# Mutating a minibinder against bacterial ribosomal protein bS6

The starting design is a 71-residue minibinder that rests its second and third helices on the strands and a neighboring loop of bacterial small ribosomal subunit protein bS6.

Target sequence: MLLARTRGKFHRKEDTSMRTYELTIIVGPNVDEDGVNQVVENLTNFVQANNGEVASTDMWGRRTLAYPINKHREGTYVLFNLNLDPGVLVELERNLKLSERIIRYLLLVKEDS

Starting binder: QYNFDDPAAVRNAFAKLVEKFNGYTDQEFYNALKEEYGNVFSKIDIKAFAIAYTEYLGNGGDLSKLDMFKQ

Here is the predicted structure of the unmutated complex.
């Protein structure tokens, strides 16, 4: 048996409930580079304001979509690895849905399902 | 060979995936695509199908409401 965790780590409610999420967003093709950067900055600010961390941001750039979204055949992909309290996800998804420049997103648990 | 320049091929592929993974959550669907189709579909195409599946679950399981099946 291999035990990777220690029992001696101090826990408080909510302070140690961080999980890792993979977030993919697709930004509309009519949004320029400055607009994409603003979307990324706003998301980063939201995560940090909720005591989370953006562990990585991967700008995949403008890509042909596998299927049209709102008649557009292109969009800008940005991939994030986020460390967040699971309790923040409802607000995160609300903010994503309210963003006019994000045409789609995919938010999934990374690692360990 | 999967070629996503053909809209009918994309629709047919997605419909078959939905049937194969009937009852899966969006997380389970994504994980299954990565595991079973990681050597067949690109990473971007897997994410595109997972996004479509999330929409499919959100509309009550109706393919005809998805953008790829409209027109």

All complexes here are modeled, so the binding outcomes are predictions rather than measurements.

From helix 2, the binder's Gln27 and Tyr30 cover the target strand around Leu108. Along helix 3, Ile44 sits against target Trp60, Arg63 and Tyr77, Lys47 pairs with target Glu22, and Ala50 and Ile51 meet target Leu106. The binder's Ala48, Ala52 and Met68 gather around target Tyr67, while its Glu55 and Asp67 form salt bridges with target Arg104.

Each trial mutates the baseline, meaning the best binder so far, and is judged against it.

## Trial 1: Ala50Arg

Ala50Arg ranks far worse. The alanine lies against target Leu106, and with arginine the model gives no reliable placement. A long, charged side chain probably cannot fit where a methyl group meets the sheet.

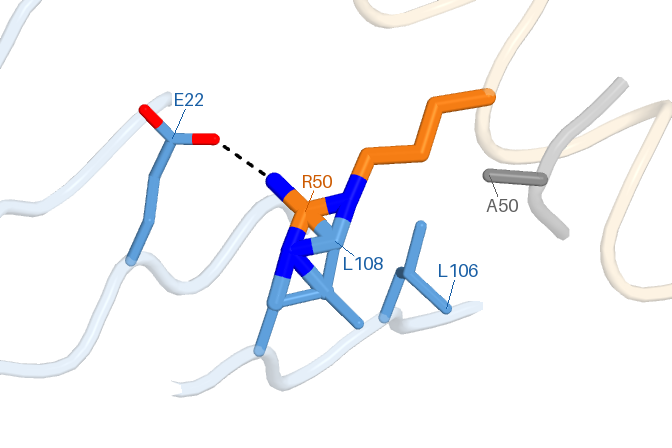
Ala50Arg, with the old side chain gray, the new one orange, and target Glu22, Leu106 and Leu108 blue. The close-ups each come from a single predicted structure, whose polar contacts are dashed; the discussion ignores those that don't recur across predictions.

## Trial 2: Glu55Trp

Glu55Trp is predicted to bind worse. Tryptophan still leans on target Arg104 but cannot replace glutamate's salt bridge. Binder Asp67 also loses its bridge to that arginine, and binder Tyr30 and Lys47 come off target Leu106. Charge pairing seems more useful here than bulk.

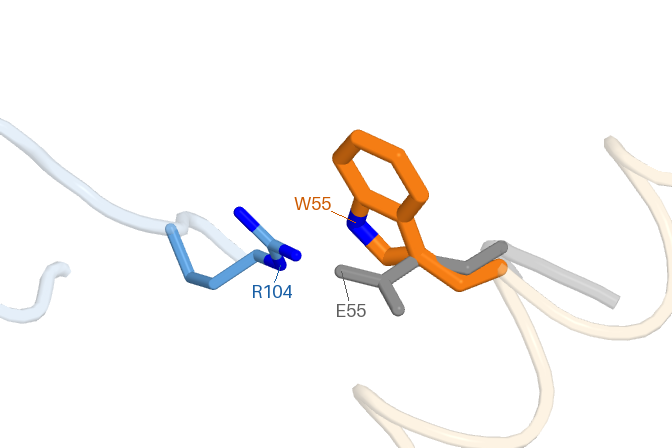
Glu55Trp beside target Arg104.

## Trial 3: Val10Ile

Val10Ile, in helix 1, ranks about level with the baseline and is not kept. The extra carbon turns a glancing touch on target Ala66 into real packing, apparently too small a gain to matter.

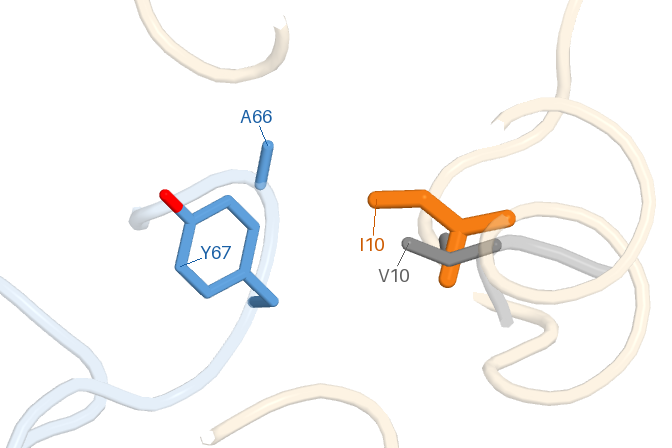
Val10Ile near target Ala66 and Tyr67.

## Trial 4: Lys47Arg

Lys47Arg scores above the baseline and replaces it. Arginine preserves the salt bridge to target Glu22 and the packing on Thr24 and Leu106, while trading target Leu79 for Trp60. Its flat guanidinium group may suit that aromatic ring, outweighing the loss in this model of a hydrogen bond to Thr24 and of binder Tyr30's contacts with Glu22 and Leu106.

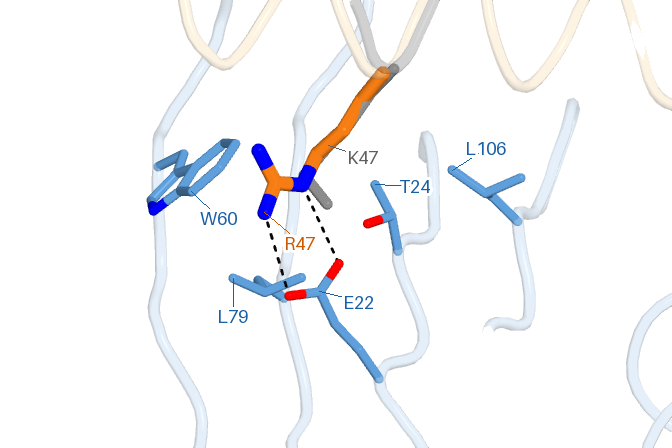
Lys47Arg among target Glu22, Thr24, Trp60, Leu79 and Leu106.

## Trial 5: Asp26Lys

Asp26Lys is expected to help and is carried forward. The helix 2 aspartate has no lasting contact with the target, whereas lysine hydrogen-bonds to the backbone of target Leu107. Greater reach and a donor group are the likely advantages.

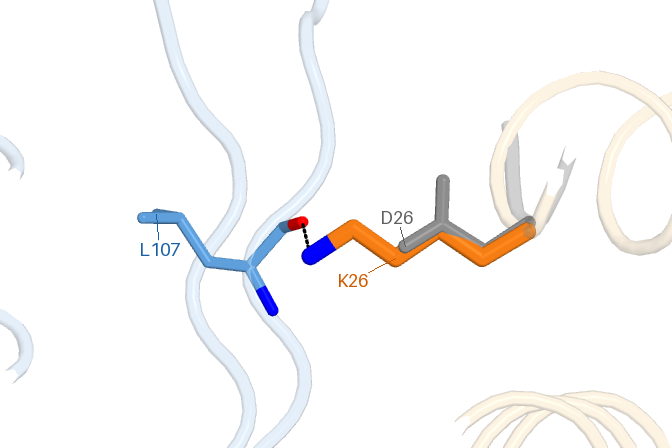
Asp26Lys next to target Leu107.

## Trial 6: Ala48Val

With Ala48Val, the design ranks worse. Valine packs against target Tyr67 and Tyr77, but alanine's backbone hydrogen bond to Tyr67 disappears. The branched side chain may keep the tyrosine from approaching helix 3 closely.

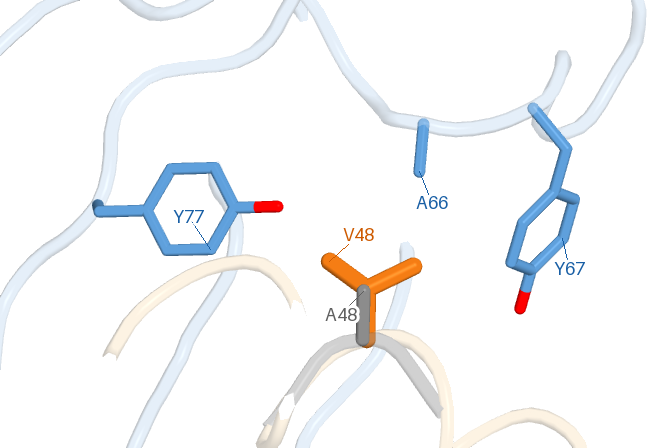
Ala48Val with target Ala66, Tyr67 and Tyr77.

## Trial 7: Ile44Phe/Glu55Asp

Ile44Phe/Glu55Asp is predicted to bind better and becomes the baseline. Both positions keep their target partners: Trp60, Arg63 and Tyr77 for phenylalanine, and the Arg104 salt bridge for aspartate. Binder Ala48 also gains packing against target Tyr67. A phenyl ring plausibly fills the largely aromatic patch more fully, but the mutations arrive together, so neither can take the credit.

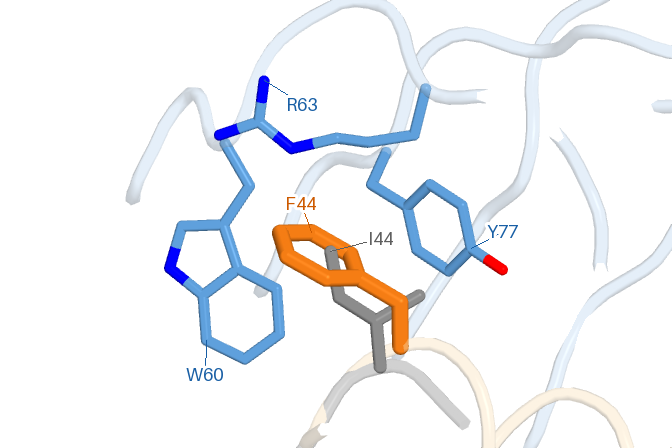
Ile44Phe against target Trp60, Arg63 and Tyr77.

## Trial 8: Ala50Trp/Asp55Glu

Ala50Trp/Asp55Glu scores far below the baseline. The old residues contact target Leu106 and Arg104 respectively, while the mutant's placement is too uncertain to interpret. Crowding by tryptophan is a reasonable suspicion, since glutamate already fits at 55 in earlier designs and Ala50Arg fares similarly, but this pair does not isolate it.

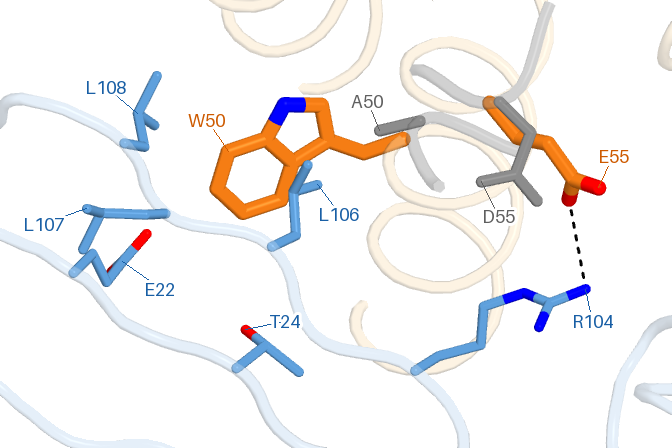
Ala50Trp/Asp55Glu with target Glu22, Thr24, Arg104, Leu106, Leu107 and Leu108.

## Trial 9: Arg47Trp

Arg47Trp is expected to hurt badly. Tryptophan covers target Thr24, Trp60, Tyr77 and Leu79, but gives up the Glu22 salt bridge, the Leu106 contact and the Thr24 hydrogen bond that arginine makes in the current baseline. Binder Tyr30 regains its hydrogen bond to Glu22, presumably a poor substitute for a positive charge.

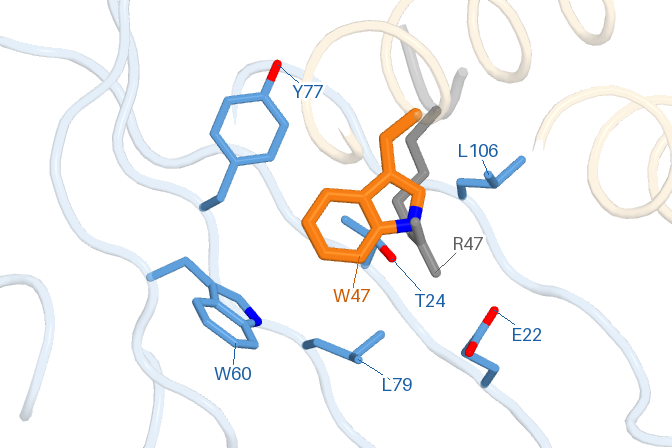
Arg47Trp amid target Glu22, Thr24, Trp60, Tyr77, Leu79 and Leu106.

## Trial 10: Phe44Tyr/Met68Glu

The Phe44Tyr/Met68Glu pair ranks worse. Tyrosine adds a hydrogen bond to target Arg63 but leaves Tyr77. In the binder's loop, glutamate keeps methionine's packing on target Tyr67, hydrogen-bonds to it and reaches Pro68.

Although binder Phe4 now meets target Ala66, binder Ala48 and Ala52 lose their backbone hydrogen bonds to Tyr67, and Ala48 its packing too. The new polar contacts may displace better ones, and either mutation could be responsible.

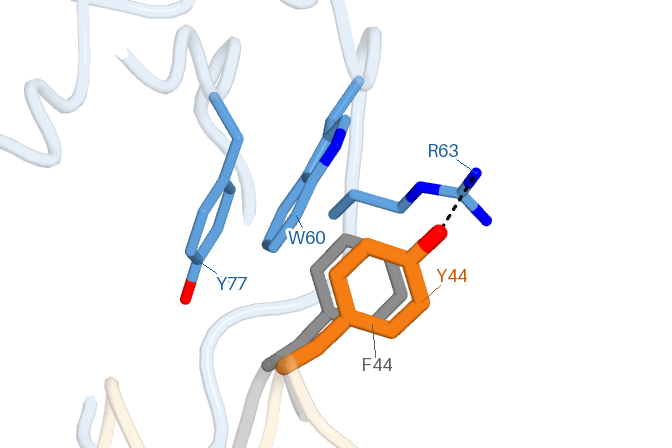
Phe44Tyr beside target Trp60, Arg63 and Tyr77.

## Trial 11: Gln27Thr

Gln27Thr leaves the ranking essentially unchanged, so glutamine stays. Glutamine lies on target Leu108 and Val109 and hydrogen-bonds to the latter's backbone, while the shorter threonine only grazes them. A new hydrogen bond between binder Asn31 and target Glu111 may compensate.

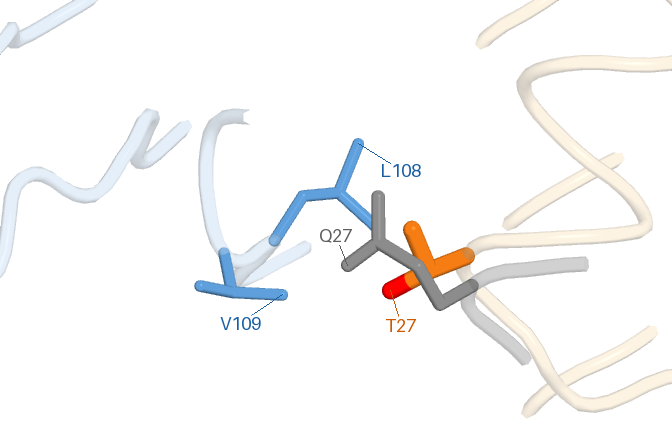
Gln27Thr alongside target Leu108 and Val109.

## Trial 12: Phe44Asp

Phe44Asp is predicted to bind much worse. Aspartate forms a salt bridge with target Arg63 but abandons the ring's packing on Trp60, Arg63 and Tyr77. Binder Lys43, Arg47 and Ala48 also lose packing on target Trp60, Thr24 and Tyr67, respectively. Despite its arginine, this patch appears to need nonpolar coverage more than an opposite charge.

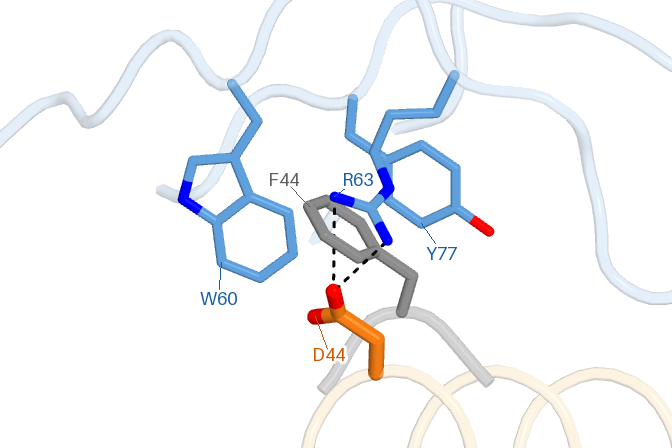
Phe44Asp facing target Trp60, Arg63 and Tyr77.

## Trial 13: Arg47Gly/Ala52Val

Arg47Gly/Ala52Val ranks far worse. Glycine retains only a faint touch on target Leu106, losing Glu22, Thr24 and Trp60, and it may also loosen the helix. Valine stays against target Tyr67 without alanine's backbone hydrogen bond.

Elsewhere, binder Lys26 loses its bond to target Leu107 and binder Ala48 its packing on Tyr67, though binder Tyr30 bonds to Glu22 again. Removing arginine looks costly, but the two mutations' shares cannot be separated.

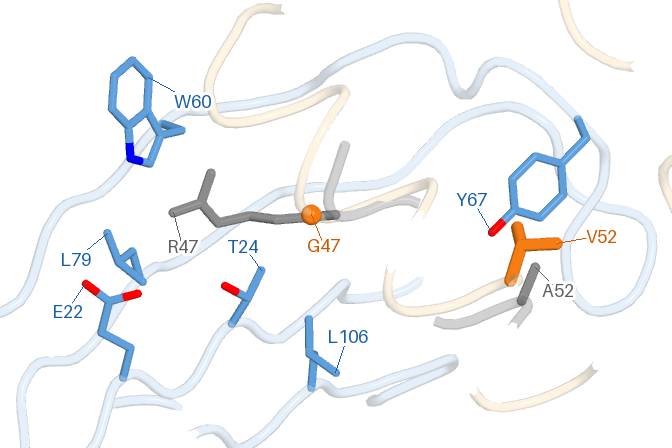
Arg47Gly/Ala52Val with target Glu22, Thr24, Trp60, Tyr67, Leu79 and Leu106.

## Trial 14: Asp67Leu

Asp67Leu scores below the baseline. This loop aspartate pairs with target Arg104 and hydrogen-bonds to the backbone of target Asn70. Leucine exchanges both for packing on target Ile69, which seems not to repay the lost polar links.

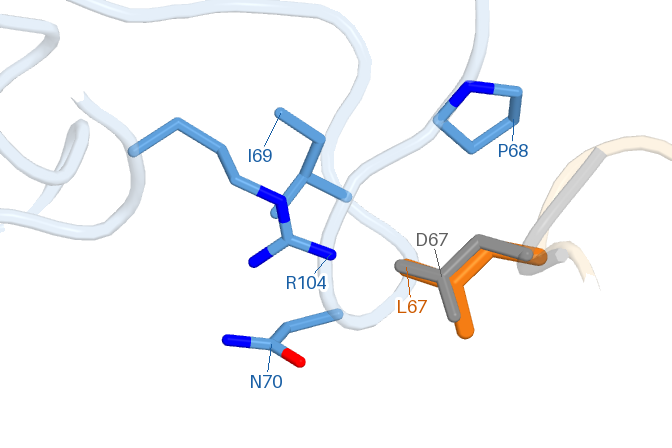
Asp67Leu near target Pro68, Ile69, Asn70 and Arg104.

## Trial 15: Ile51Phe

For Ile51Phe, predicted binding is far worse. Phenylalanine keeps target Ile26, Arg104 and Leu106, adding packing on Tyr105 and a backbone hydrogen bond to Arg104, while binder Tyr30 picks up target Glu22. These contacts do not explain the drop, though the ring might be too bulky for the site.

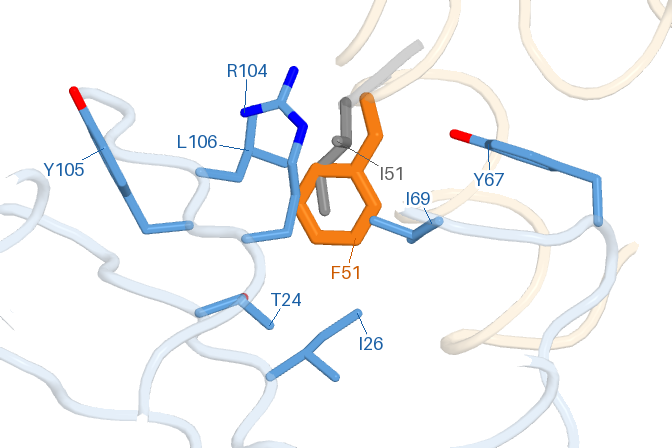
Ile51Phe among target Thr24, Ile26, Tyr67, Ile69, Arg104, Tyr105 and Leu106.

## Trial 16: Lys26Arg

Lys26Arg scores about the same, and the baseline keeps lysine. Both side chains hydrogen-bond to the backbone of target Leu107 and rest on Leu106, although arginine drops the Leu108 contact. Either long, positive donor seems adequate.

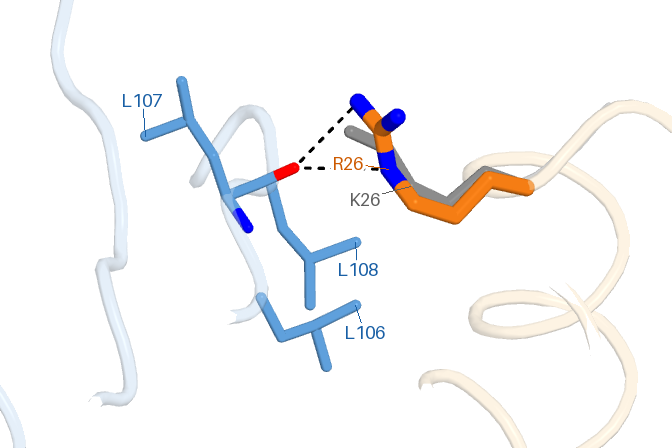
Lys26Arg along target Leu106, Leu107 and Leu108.

## Trial 17: Arg47Lys

The reversion Arg47Lys is expected to hurt. Lysine holds the salt bridge to target Glu22 and the contacts with Thr24 and Trp60, but here misses Leu106. Together with trial 4, this suggests that charge is only part of the job, and that arginine better spans the surface from Trp60 to Leu106.

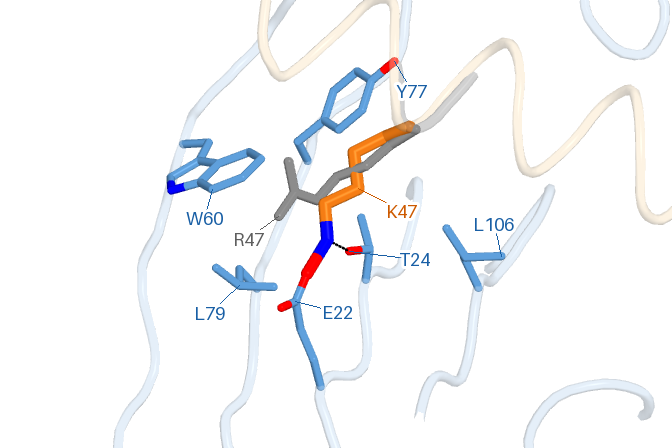
Arg47Lys with target Glu22, Thr24, Trp60, Tyr77, Leu79 and Leu106.

## Trial 18: Phe49Asn

Phe49Asn ranks worse than the baseline. Both residues merely brush target Tyr67, so the interface contacts offer no explanation. Phenylalanine may instead support the binder's own fold.

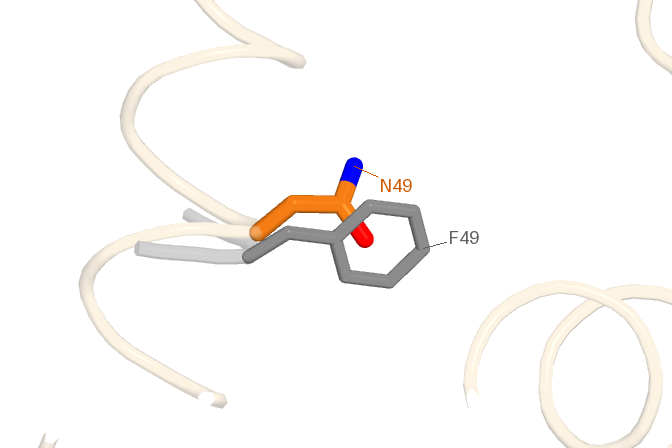
Phe49Asn, with no target residue near enough to draw.

## The best design: Asp26Lys/Ile44Phe/Lys47Arg/Glu55Asp

The mutations kept from trials 4, 5 and 7 give the best design, which ranks far better than the start and has a confidently predicted interface.

Final binder: QYNFDDPAAVRNAFAKLVEKFNGYTKQEFYNALKEEYGNVFSKFDIRAFAIAYTDYLGNGGDLSKLDMFKQ

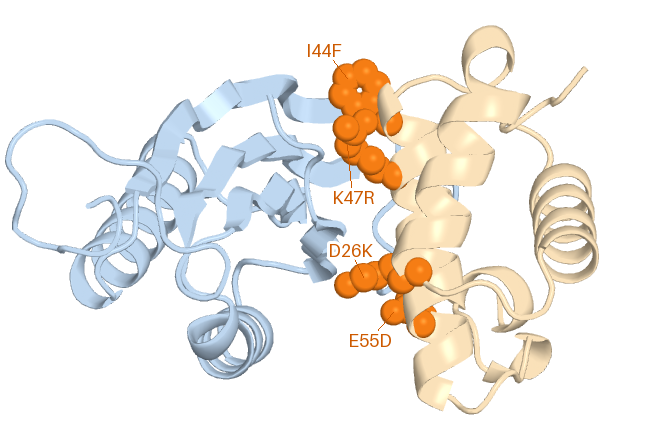
The final complex, with the target pale blue, the binder pale orange and the side chains changed from the start as orange spheres.

## What bS6 wants from a binder

The predictions favor an interface carried by helix 3. Binder position 47 does best with arginine, which pairs with target Glu22 while lying across the sheet. Position 44 calls for a hydrophobic side chain against target Trp60, Arg63 and Tyr77, phenylalanine in the best design. Isoleucine suits 51, and alanines at 48, 50 and 52 allow a close approach to target Tyr67 and Leu106.

Around that center, the models prefer acidic residues at binder positions 55 and 67 for target Arg104, and lysine or arginine at 26 for the backbone of target Leu107. Binder positions 10 and 27 tolerate the mutations tried.

The predictions argue against extra bulk at binder positions 48, 50 or 51, aspartate at 44, asparagine at 49, and removing the charge at 47, 55 or 67, even when the replacement makes new contacts.